The DUF5335 family protein, a bacterial target, offers a binder a surface of mixed chemistry. Hydrophobic side chains project from its loops and strands among charged groups and exposed backbone. A partner must cover the nonpolar patches while compensating the polar groups for the water they lose. Here the partner is a 76-residue minibinder that presents two helices to the site.

Target sequence: MTTTEIPQKRWKQFCERISELYRGAVSIHIIGLDGRKRPVADDVPLRTVVLQKQTLCNDVVTIEAGRPDERPLQHQIVEPIRIVLRKDGESGRYNHLEIFGETGTTEIDFHPGINPALLEKLAA

Starting binder: LEDLSIAELLQILRELYRALREAQNPLKYYYRVWKAAGGRKDSAEYRAFMAARREYQGFKAAYHRVRRVLEDKRAQ

Modelled complex:
């Protein structure tokens, strides 16, 4: 398993690339600062990932997931600190994303994993 | 920091988070005042904004540093 931190200067492009090109499903959990894990979504099609940059403070990552005929789930990460991508050594695909936010960490599992070609030059 | 327990790190993070949240209001206020006064960088309004920005950024940097220590400790 290989871990890659996405440089902050590339977060917006990273989010845009996933939104435009990834068509699979995700499972989403939140890990509180206390280490407790809570489910948010289970095996739901990913729709968008958007970084909304702010002039002064409180950038927000918004994740939208849901089937086209359902009301979408919306999850927000306020003030992202780190974005870490993990590659599964057996499949060679990025299957796990951690977004460290102001009050906890959002974990996203990709089903299937993201083809590394989609993210070329963003993880450096 | 690396020799602190998870409980101690969490307490420090709670205190830093509170300070970070409290610093956001002056940051936004002085930014608005500076822009309303014309946005000149050679002004007293700009110096007040920059002081608020330095304080906010200081708490943010401290929060990020402690947060990384916590996450690294949990990975052990």
């Amino acid at each position: 398993m290989t871990t890659t931190e996405i440089p902050q200067k590339r977060w917006k492009q990273f989010c845009e690339r996933i939104s435009e090109l990834y068509r699979g499903a995700v499972s989403i959990h939140i890990i509180g600062l206390d280490g407790r894990k809570r489910p948010v979504a289970d095996d739901v099609p990913l729709r968008t990932v958007v970084l909304q940059k702010q002039t002064l403070c409180n950038d927000v990552v918004t994740i939208e997931a849901g089937r086209p005929d359902e009301r979408p789930l919306q999850h927000q990460i306020v003030e992202p600190i780190r974005i870490v991508l993990r590659k599964d050594g057996e499949s060679g695909r990025y299957n796990h994303l951690e977004i460290f936010g102001e009050t906890g960490t959002t974990e996203i599992d990709f089903h299937p994993g993201i083809n590394p070609a989609l993210l070329e030059k963003l993880a450096a | 920091l690396e020799d602190l327990s998870i409980a101690e790190l969490l307490q420090i993070l709670r205190e830093l988070y509170r300070a970070l949240r409290e610093a956001q209001n002056p940051l936004k206020y002085y930014y608005r005042v500076w822009k309303a006064a014309g946005g000149r960088k050679d002004s007293a309004e700009y110096r007040a904004f920059m002081a608020a920005r330095r304080e906010y950024q200081g708490f943010k940097a401290a929060y990020h540093r402690v947060r990384r220590v916590l996450e690294d400790k949990r990975a052990q």

All structures here, and all verdicts on whether binding rises, falls or holds, are computed rather than measured. A script chooses the replacements, always in the binder, and each variant is built on the best design so far, called the working design.

The first variant combines R21->Q, N25->G, Y31->H and K60->R. On helix 1, R21 grazes the target's E102, N25 has no regular partner, and Y31 rests on target T55 and L56; on helix 2, K60 forms a salt bridge with target E79. Predicted affinity comes out far behind that of the starting design. No reliable bound arrangement emerges. Glycine may loosen the helix and histidine covers less surface than tyrosine, but the causes cannot be separated.

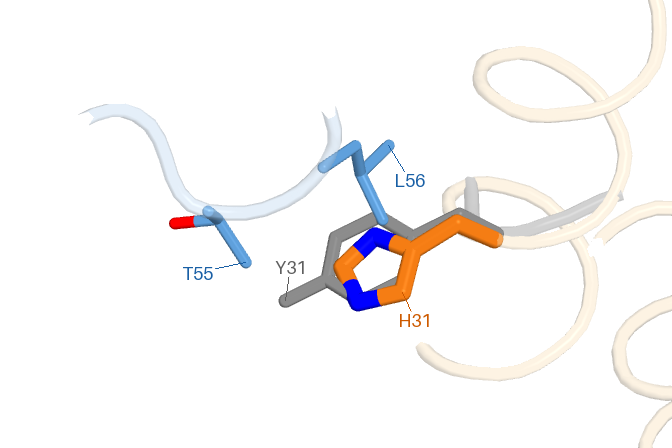
Y31->H near target T55 and L56, with the variant laid onto the earlier pose; old side chains are gray, new ones orange and target residues blue. Throughout, dashed lines are the polar contacts of just the one model drawn; the text counts only contacts that most of the models share.

R68->Y and E71->D alter helix 2. R68 pairs with target E5 but also lies against the like-charged target R82, while E71 touches target F100. The pair yields a binder predicted to be about equivalent to the working design, and is not kept. Y68 hydrogen-bonds to E5 and still meets R82, and D71 still reaches F100. Losing a salt bridge may offset the relief of repulsion.

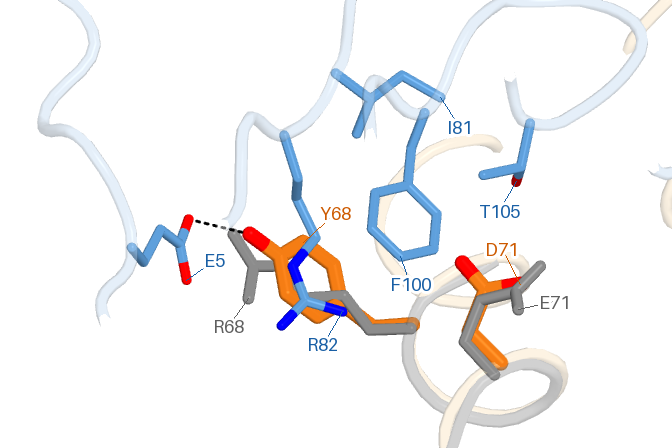
R68->Y and E71->D with target E5, I81, R82, F100 and T105.

R68->Y is next paired with K60->R, changing the residues that form salt bridges with target E5 and E79, respectively. The computed effect on binding is roughly neutral, and the working design stands. R60 keeps the bridge and lies along E79, as suits a conservative exchange. Y68 rests on target R82, this time without the bond to E5.

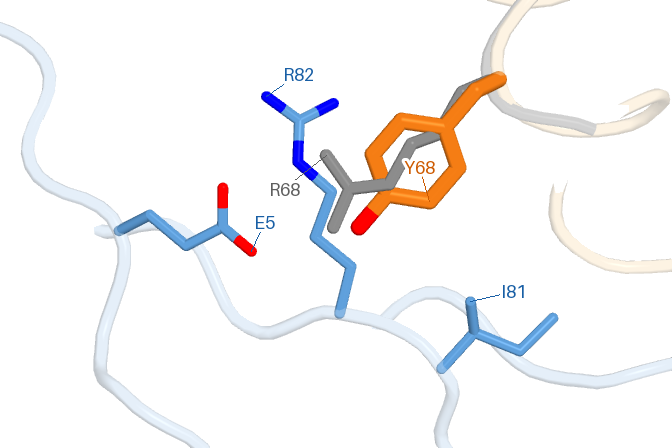
R68->Y with target E5, I81 and R82.

Another variant joins R68->Y, at the arginine beside target E5 and R82, to L70->F, at a helix 2 leucine that only brushes target L33. The prediction is that binding strengthens, and this becomes the working design. F70 settles against L33, Y68 bonds to E5, and the binder's R74 gains a hydrogen bond to the backbone of target G32. Since the earlier Y68 variants were neutral, the larger hydrophobic side chain at 70 is the likelier source, though it is not tested alone.

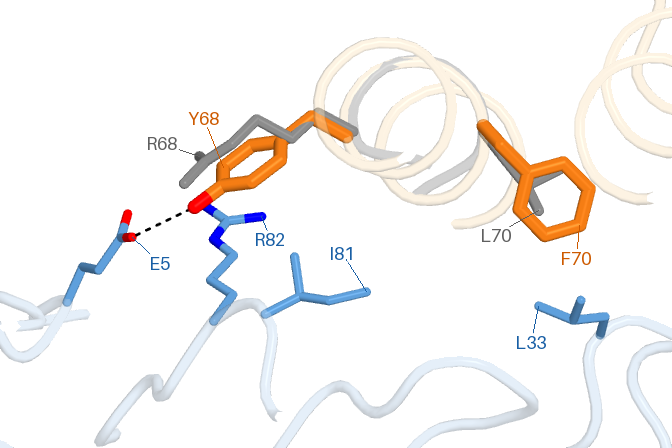
R68->Y and L70->F with target E5, L33, I81 and R82.

F70->M and R74->G change two residues that lie on target L33, with R74 also bonding to the backbone of target G32 and L33. Together they sharply decrease predicted affinity. The complex cannot be modelled with confidence. Glycine has no side chain to reach that backbone, and flexible methionine may cover L33 less well than a ring.

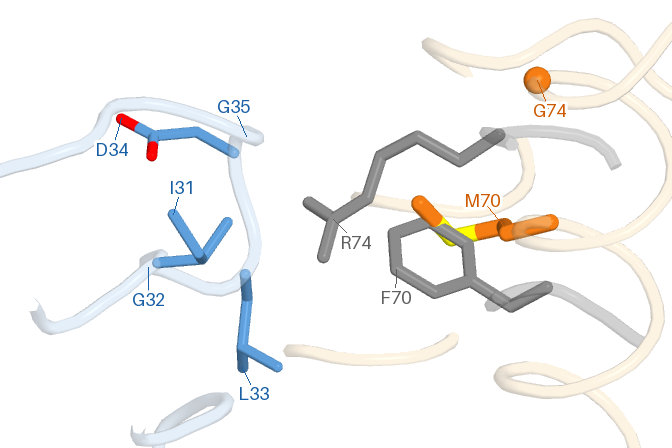
R74->G and F70->M beside target I31, G32, L33, D34 and G35.

Y31->I and Y56->L exchange aromatic side chains for aliphatic ones. The binder's Y31 covers target T55 and L56, and its Y56, on helix 2, covers target C57. In predicted affinity the variant falls far behind the working design. It finds no dependable pose, which suggests that hydrophobicity alone is not enough around this loop, and that reach and shape matter too.

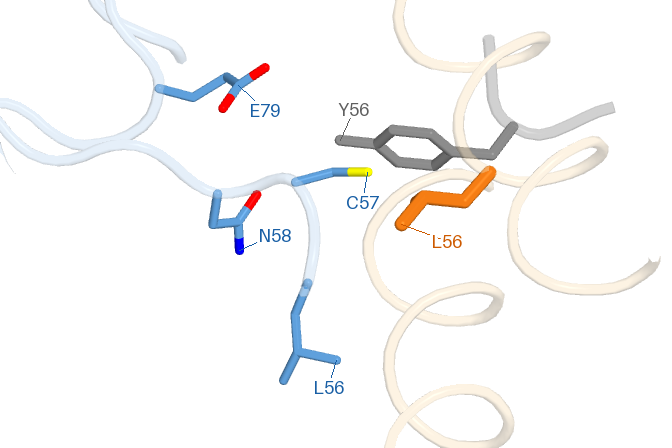
Y56->L with target L56, C57, N58 and E79.

F49->I and H64->R both fall on helix 2, where F49 contacts target L56 and H64 contacts target I81. They yield a much looser binder in the calculation. Its placement is uncertain. Isoleucine may fall short of L56, or arginine may bring an unwelcome charge to the nonpolar I81.

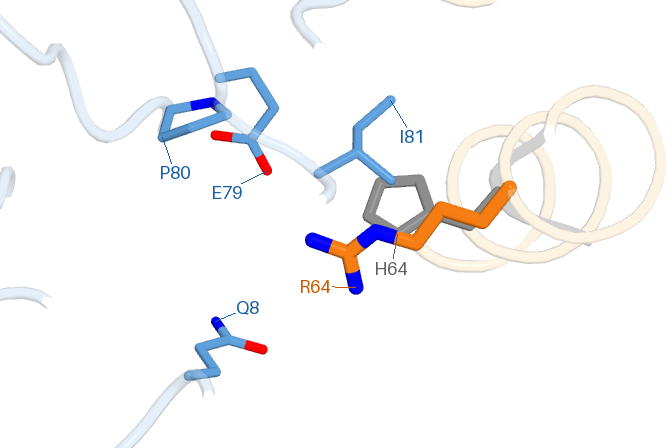
H64->R with target Q8, E79, P80 and I81.

Q24->S, F49->L, Y63->W and R74->F span the interface. Q24 touches target C57 and bonds to target N58, while F49 meets target L56. Y63 lies on target I81 and E102, bonding to the latter's backbone, and R74 bonds to the backbone of target G32 and L33. The computed effect is a large reduction in binding. No convincing complex results, perhaps because several side chains that make hydrogen bonds are lost at once.

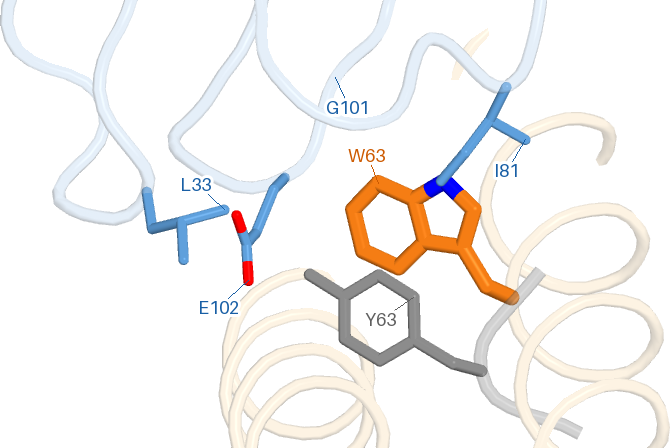
Y63->W with target L33, I81, G101 and E102.

K60->M and R67->T remove positive charges from helix 2. K60 pairs with target E79; R67 leans on target L33 and hydrogen-bonds to target T105 and the backbone of target G101 and G104. Binding is expected to weaken. The binder shifts: M60 lies on target E79 and I81, while T67 touches target F100 and bonds through its own backbone to target R82. Binder R14 and H64 find new partners, but F70 leaves L33 and Y63 loses its backbone bond. The lost polar contacts plausibly helped hold the helix in register.

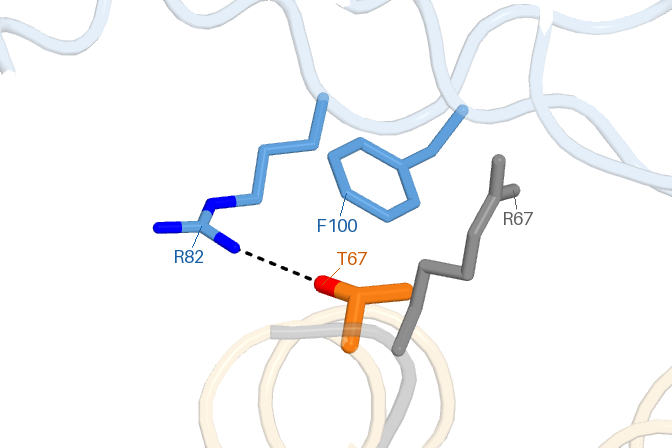
R67->T with target R82 and F100, the old binder laid onto the new pose.

L10->S and F49->R put polar groups where helix 1 meets target L33 and helix 2 meets target L56. These changes greatly lower predicted affinity. No pose is well supported. Both target leucines lose a hydrophobic partner, and neither can offer a side-chain hydrogen bond in return.

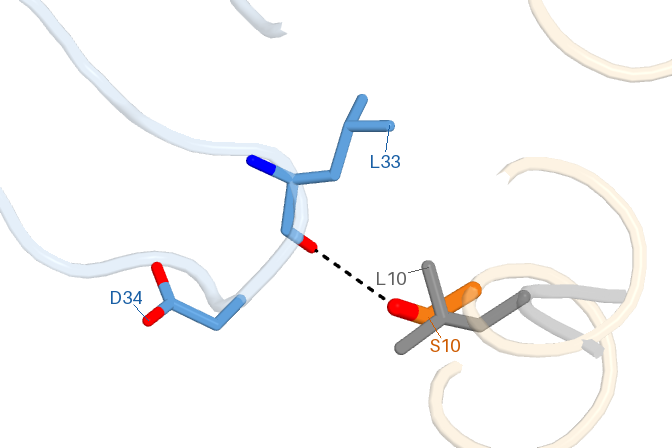
L10->S with target L33 and D34.

F49->R, at the contact with target L56, also appears alongside Y17->R, R21->A and Y63->D. Y17, on helix 1, covers target E102 and T103, R21 grazes target N58 and E102, and Y63 meets target I81 and E102. The variant's computed affinity trails the working design by a wide margin. Its binding mode is unresolved. Three aromatic residues give way to charges, and D63 could also repel the target's E102.

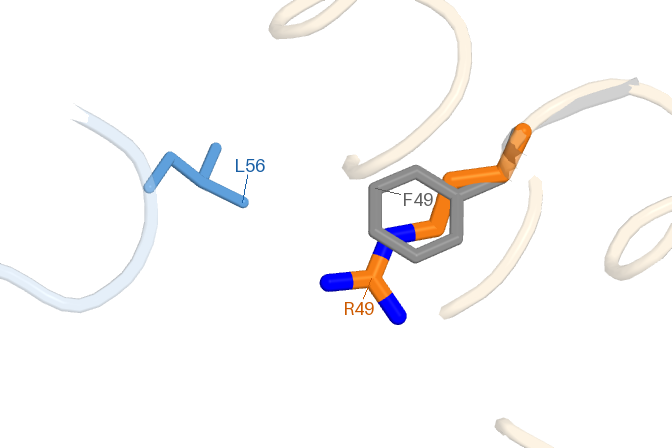
F49->R beside target L56, with the variant laid onto the earlier pose.

L27->F and Y31->N sit a turn apart on helix 1, with L27 on target L56 and C57 and Y31 on target T55 and L56. They yield a binder predicted to match the working design, which is retained. F27 keeps the leucine's partners, while N31 touches only L56. Tyrosine at 31 is therefore not indispensable, possibly because the larger neighbor compensates.

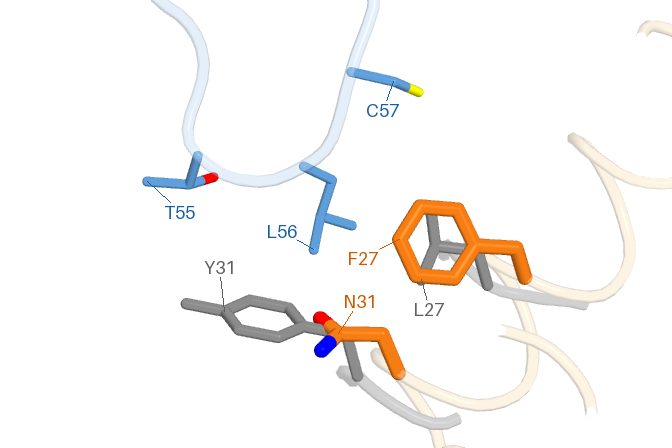
L27->F and Y31->N with target T55, L56 and C57.

The next variant carries L20->R, Y31->F, E71->Y and R74->K. L20, on helix 1, has no steady partner; Y31 meets target T55 and L56, E71 meets target F100, and R74 bonds to the backbone of target G32 and L33. The predicted effect is a steep drop in binding. No trustworthy structure shows why. Lysine preserves the charge at 74 but not arginine's array of hydrogen-bond donors, one possible cause among several.

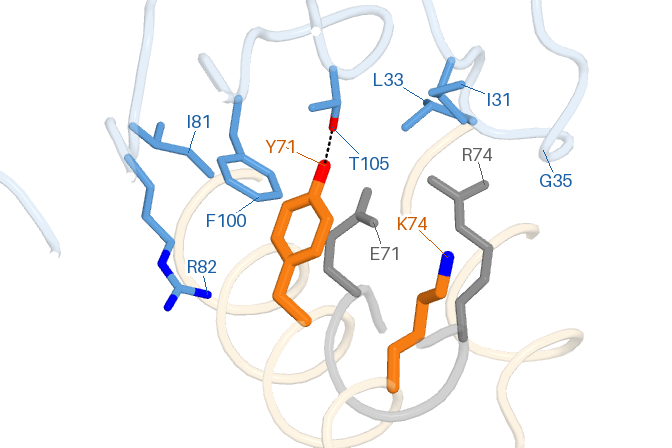
E71->Y and R74->K with target I31, L33, G35, I81, R82, F100 and T105.

R21->T, Q24->V and K28->F on helix 1 accompany F70->Q. R21 skims target N58 and E102, Q24 touches target C57 and bonds to N58, K28 lies on target L56, and F70 on target L33. The expectation is that binding weakens greatly. The binder takes up no clear position. Valine cannot bond to N58, glutamine is a polar cover for L33, and two new beta-branched residues may strain helix 1.

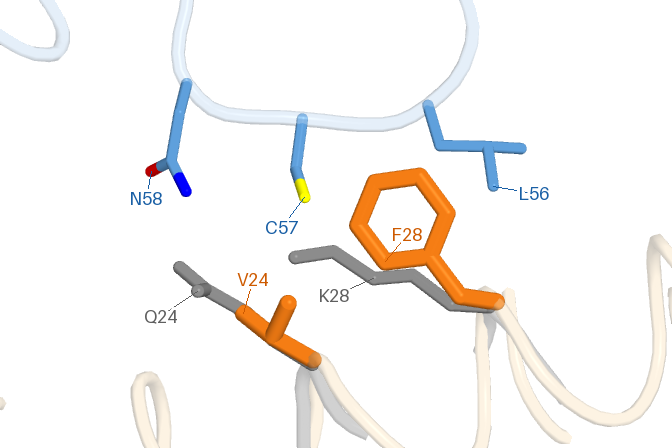
K28->F and Q24->V with target L56, C57 and N58, the variant laid onto the earlier pose.

L27->M, Y31->S, F70->L and R74->K address both ends of the site. L27 and Y31 share target L56, while F70 and R74 share target L33. The replacements decrease computed affinity severely. Again there is no credible pose. The starting design docks with leucine at 70, so that reversion alone is an unlikely explanation; thinner cover on L56 or the lysine at 74 may contribute.

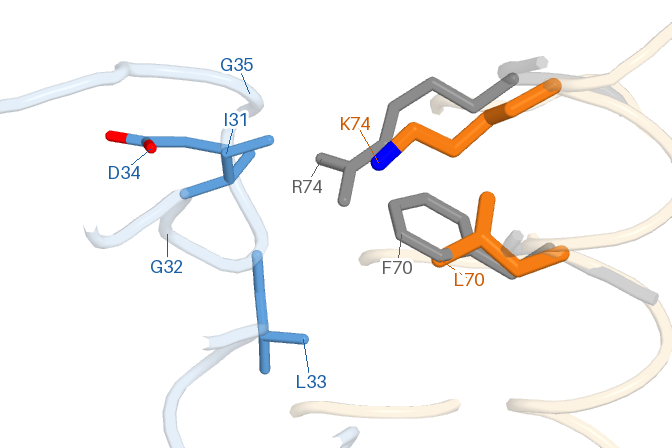
R74->K and F70->L beside target I31, G32, L33, D34 and G35.

K60->R, H64->Y, Y68->F and F70->Y run along helix 2, whose existing residues meet target E79, I81, E5 with R82, and L33, in that order. Predicted affinity comes out far below that of the working design. Yet a pose is found: R60 keeps the salt bridge, Y64 and Y70 bond to target backbone, and F68 spreads over target I81, R82 and F100. Meanwhile the bond to E5 disappears, binder Y63 leaves I81, and R74 loses its backbone bonds. The new contacts may have displaced more valuable ones.

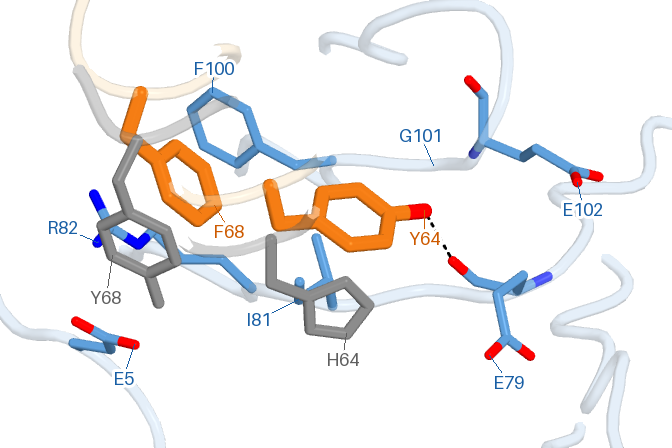
Y68->F and H64->Y with target E5, E79, I81, R82, F100, G101 and E102.

L20->H changes a residue without a regular partner, and Y63->K one that covers target I81 and E102 and bonds to the latter's backbone. The result is a looser binder, by prediction. H20 reaches target E79, but K63 only grazes E79 and I81, and helix 1 loses contact with target T55, T103 and, through L27, C57. A positive charge near these acids seems a poor substitute for the tyrosine, although H20 may share the blame.

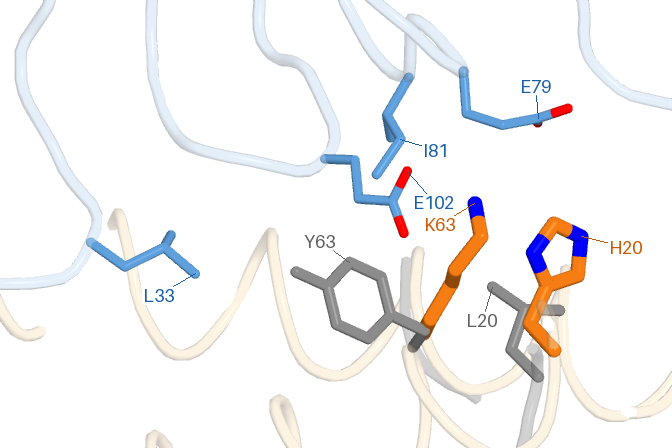
Y63->K and L20->H with target L33, E79, I81 and E102.

G58->A and E71->D both lie on helix 2. The binder's G58 makes no lasting contact, and E71 touches target F100. The computed effect is an improvement, and both are carried forward. The contacts do not explain it: A58 stays clear of the target, D71 still touches F100, and binder R67 loses its bonds to target G104 and T105. Alanine favors a helix more than glycine does, so a steadier scaffold is one possibility.

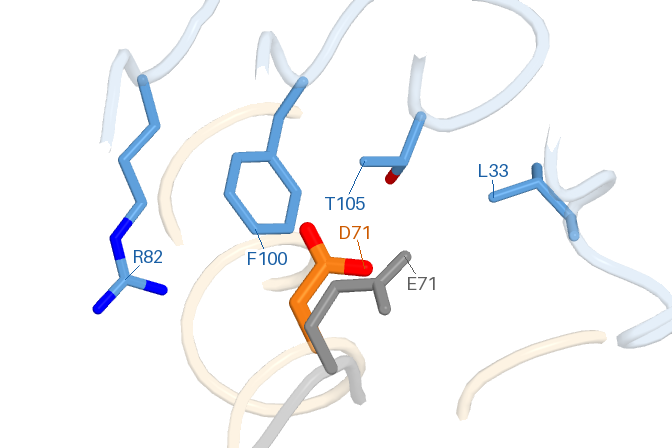
E71->D with target L33, R82, F100 and T105.

L20->K, Q24->E and R32->A on helix 1 are combined with K60->R. L20 now grazes target E102, Q24 meets target C57 and N58, the binder's R32 has no steady partner, and K60 pairs with target E79. Binding is predicted to strengthen, and all four are kept. K20 forms a salt bridge with E102, bonds to N58 and lies along E79. E24 preserves the glutamine's contacts, though it sits near the like-charged E102; R60 keeps its bridge, and A32 makes no contact. Lysine's fit to this acidic patch is a plausible reason, but it is not isolated, and the variants with arginine or histidine at 20 fared poorly.

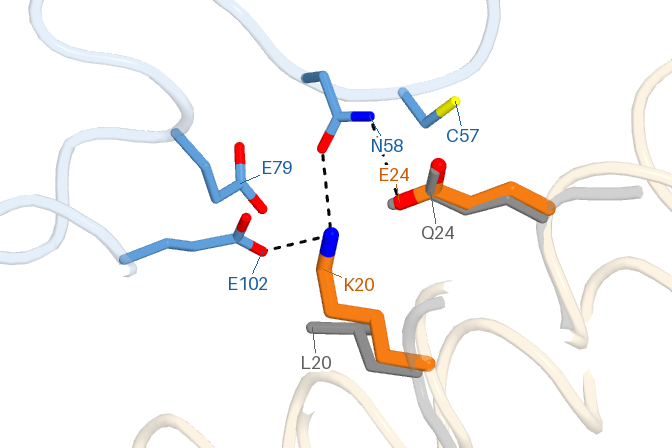
Q24->E and L20->K with target C57, N58, E79 and E102.

This last variant is the best overall, with a confidently modelled interface and predicted binding far better than at the start. It carries L20->K, Q24->E, R32->A, G58->A, K60->R, R68->Y, L70->F and E71->D.

Final binder: LEDLSIAELLQILRELYRAKREAENPLKYYYAVWKAAGGRKDSAEYRAFMAARREYQAFRAAYHRVRYVFDDKRAQ

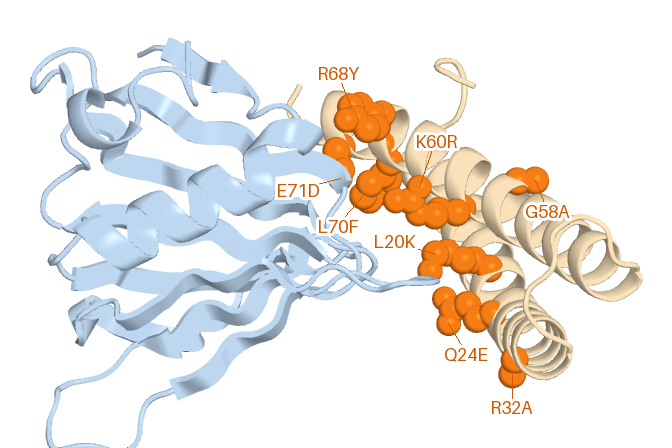
The final complex, with the target pale blue, the binder pale orange and side chains that differ from the start as orange spheres.

The predictions favor a binder that covers both of the target's projecting leucines, although replacements made in groups leave each position's share uncertain. At target L33, they favor binder L10 and F70, with arginine at 74 to bond to the loop's backbone. Around target L56 and C57, they favor bulky hydrophobic or aromatic residues at binder positions 27, 49 and 56, with tyrosine at 31 unless, perhaps, 27 is enlarged.

Between these patches, the preferred design offers K20 and R60 to the target's acidic E79 and E102, and a hydrogen-bonding side chain at 24 to target N58. Binder Y17 covers E102, H64 covers target I81, and Y63 and R67 engage the backbone at target G101 and E102. Tyrosine at 68 suits the oppositely charged target E5 and R82, and alanine at 58 may support the helix. The changes to avoid are polar replacements of the binder's hydrophobic contacts with the target leucines, loss of Y63, R67 or R74, and added bulk that gains contacts at the expense of existing backbone hydrogen bonds.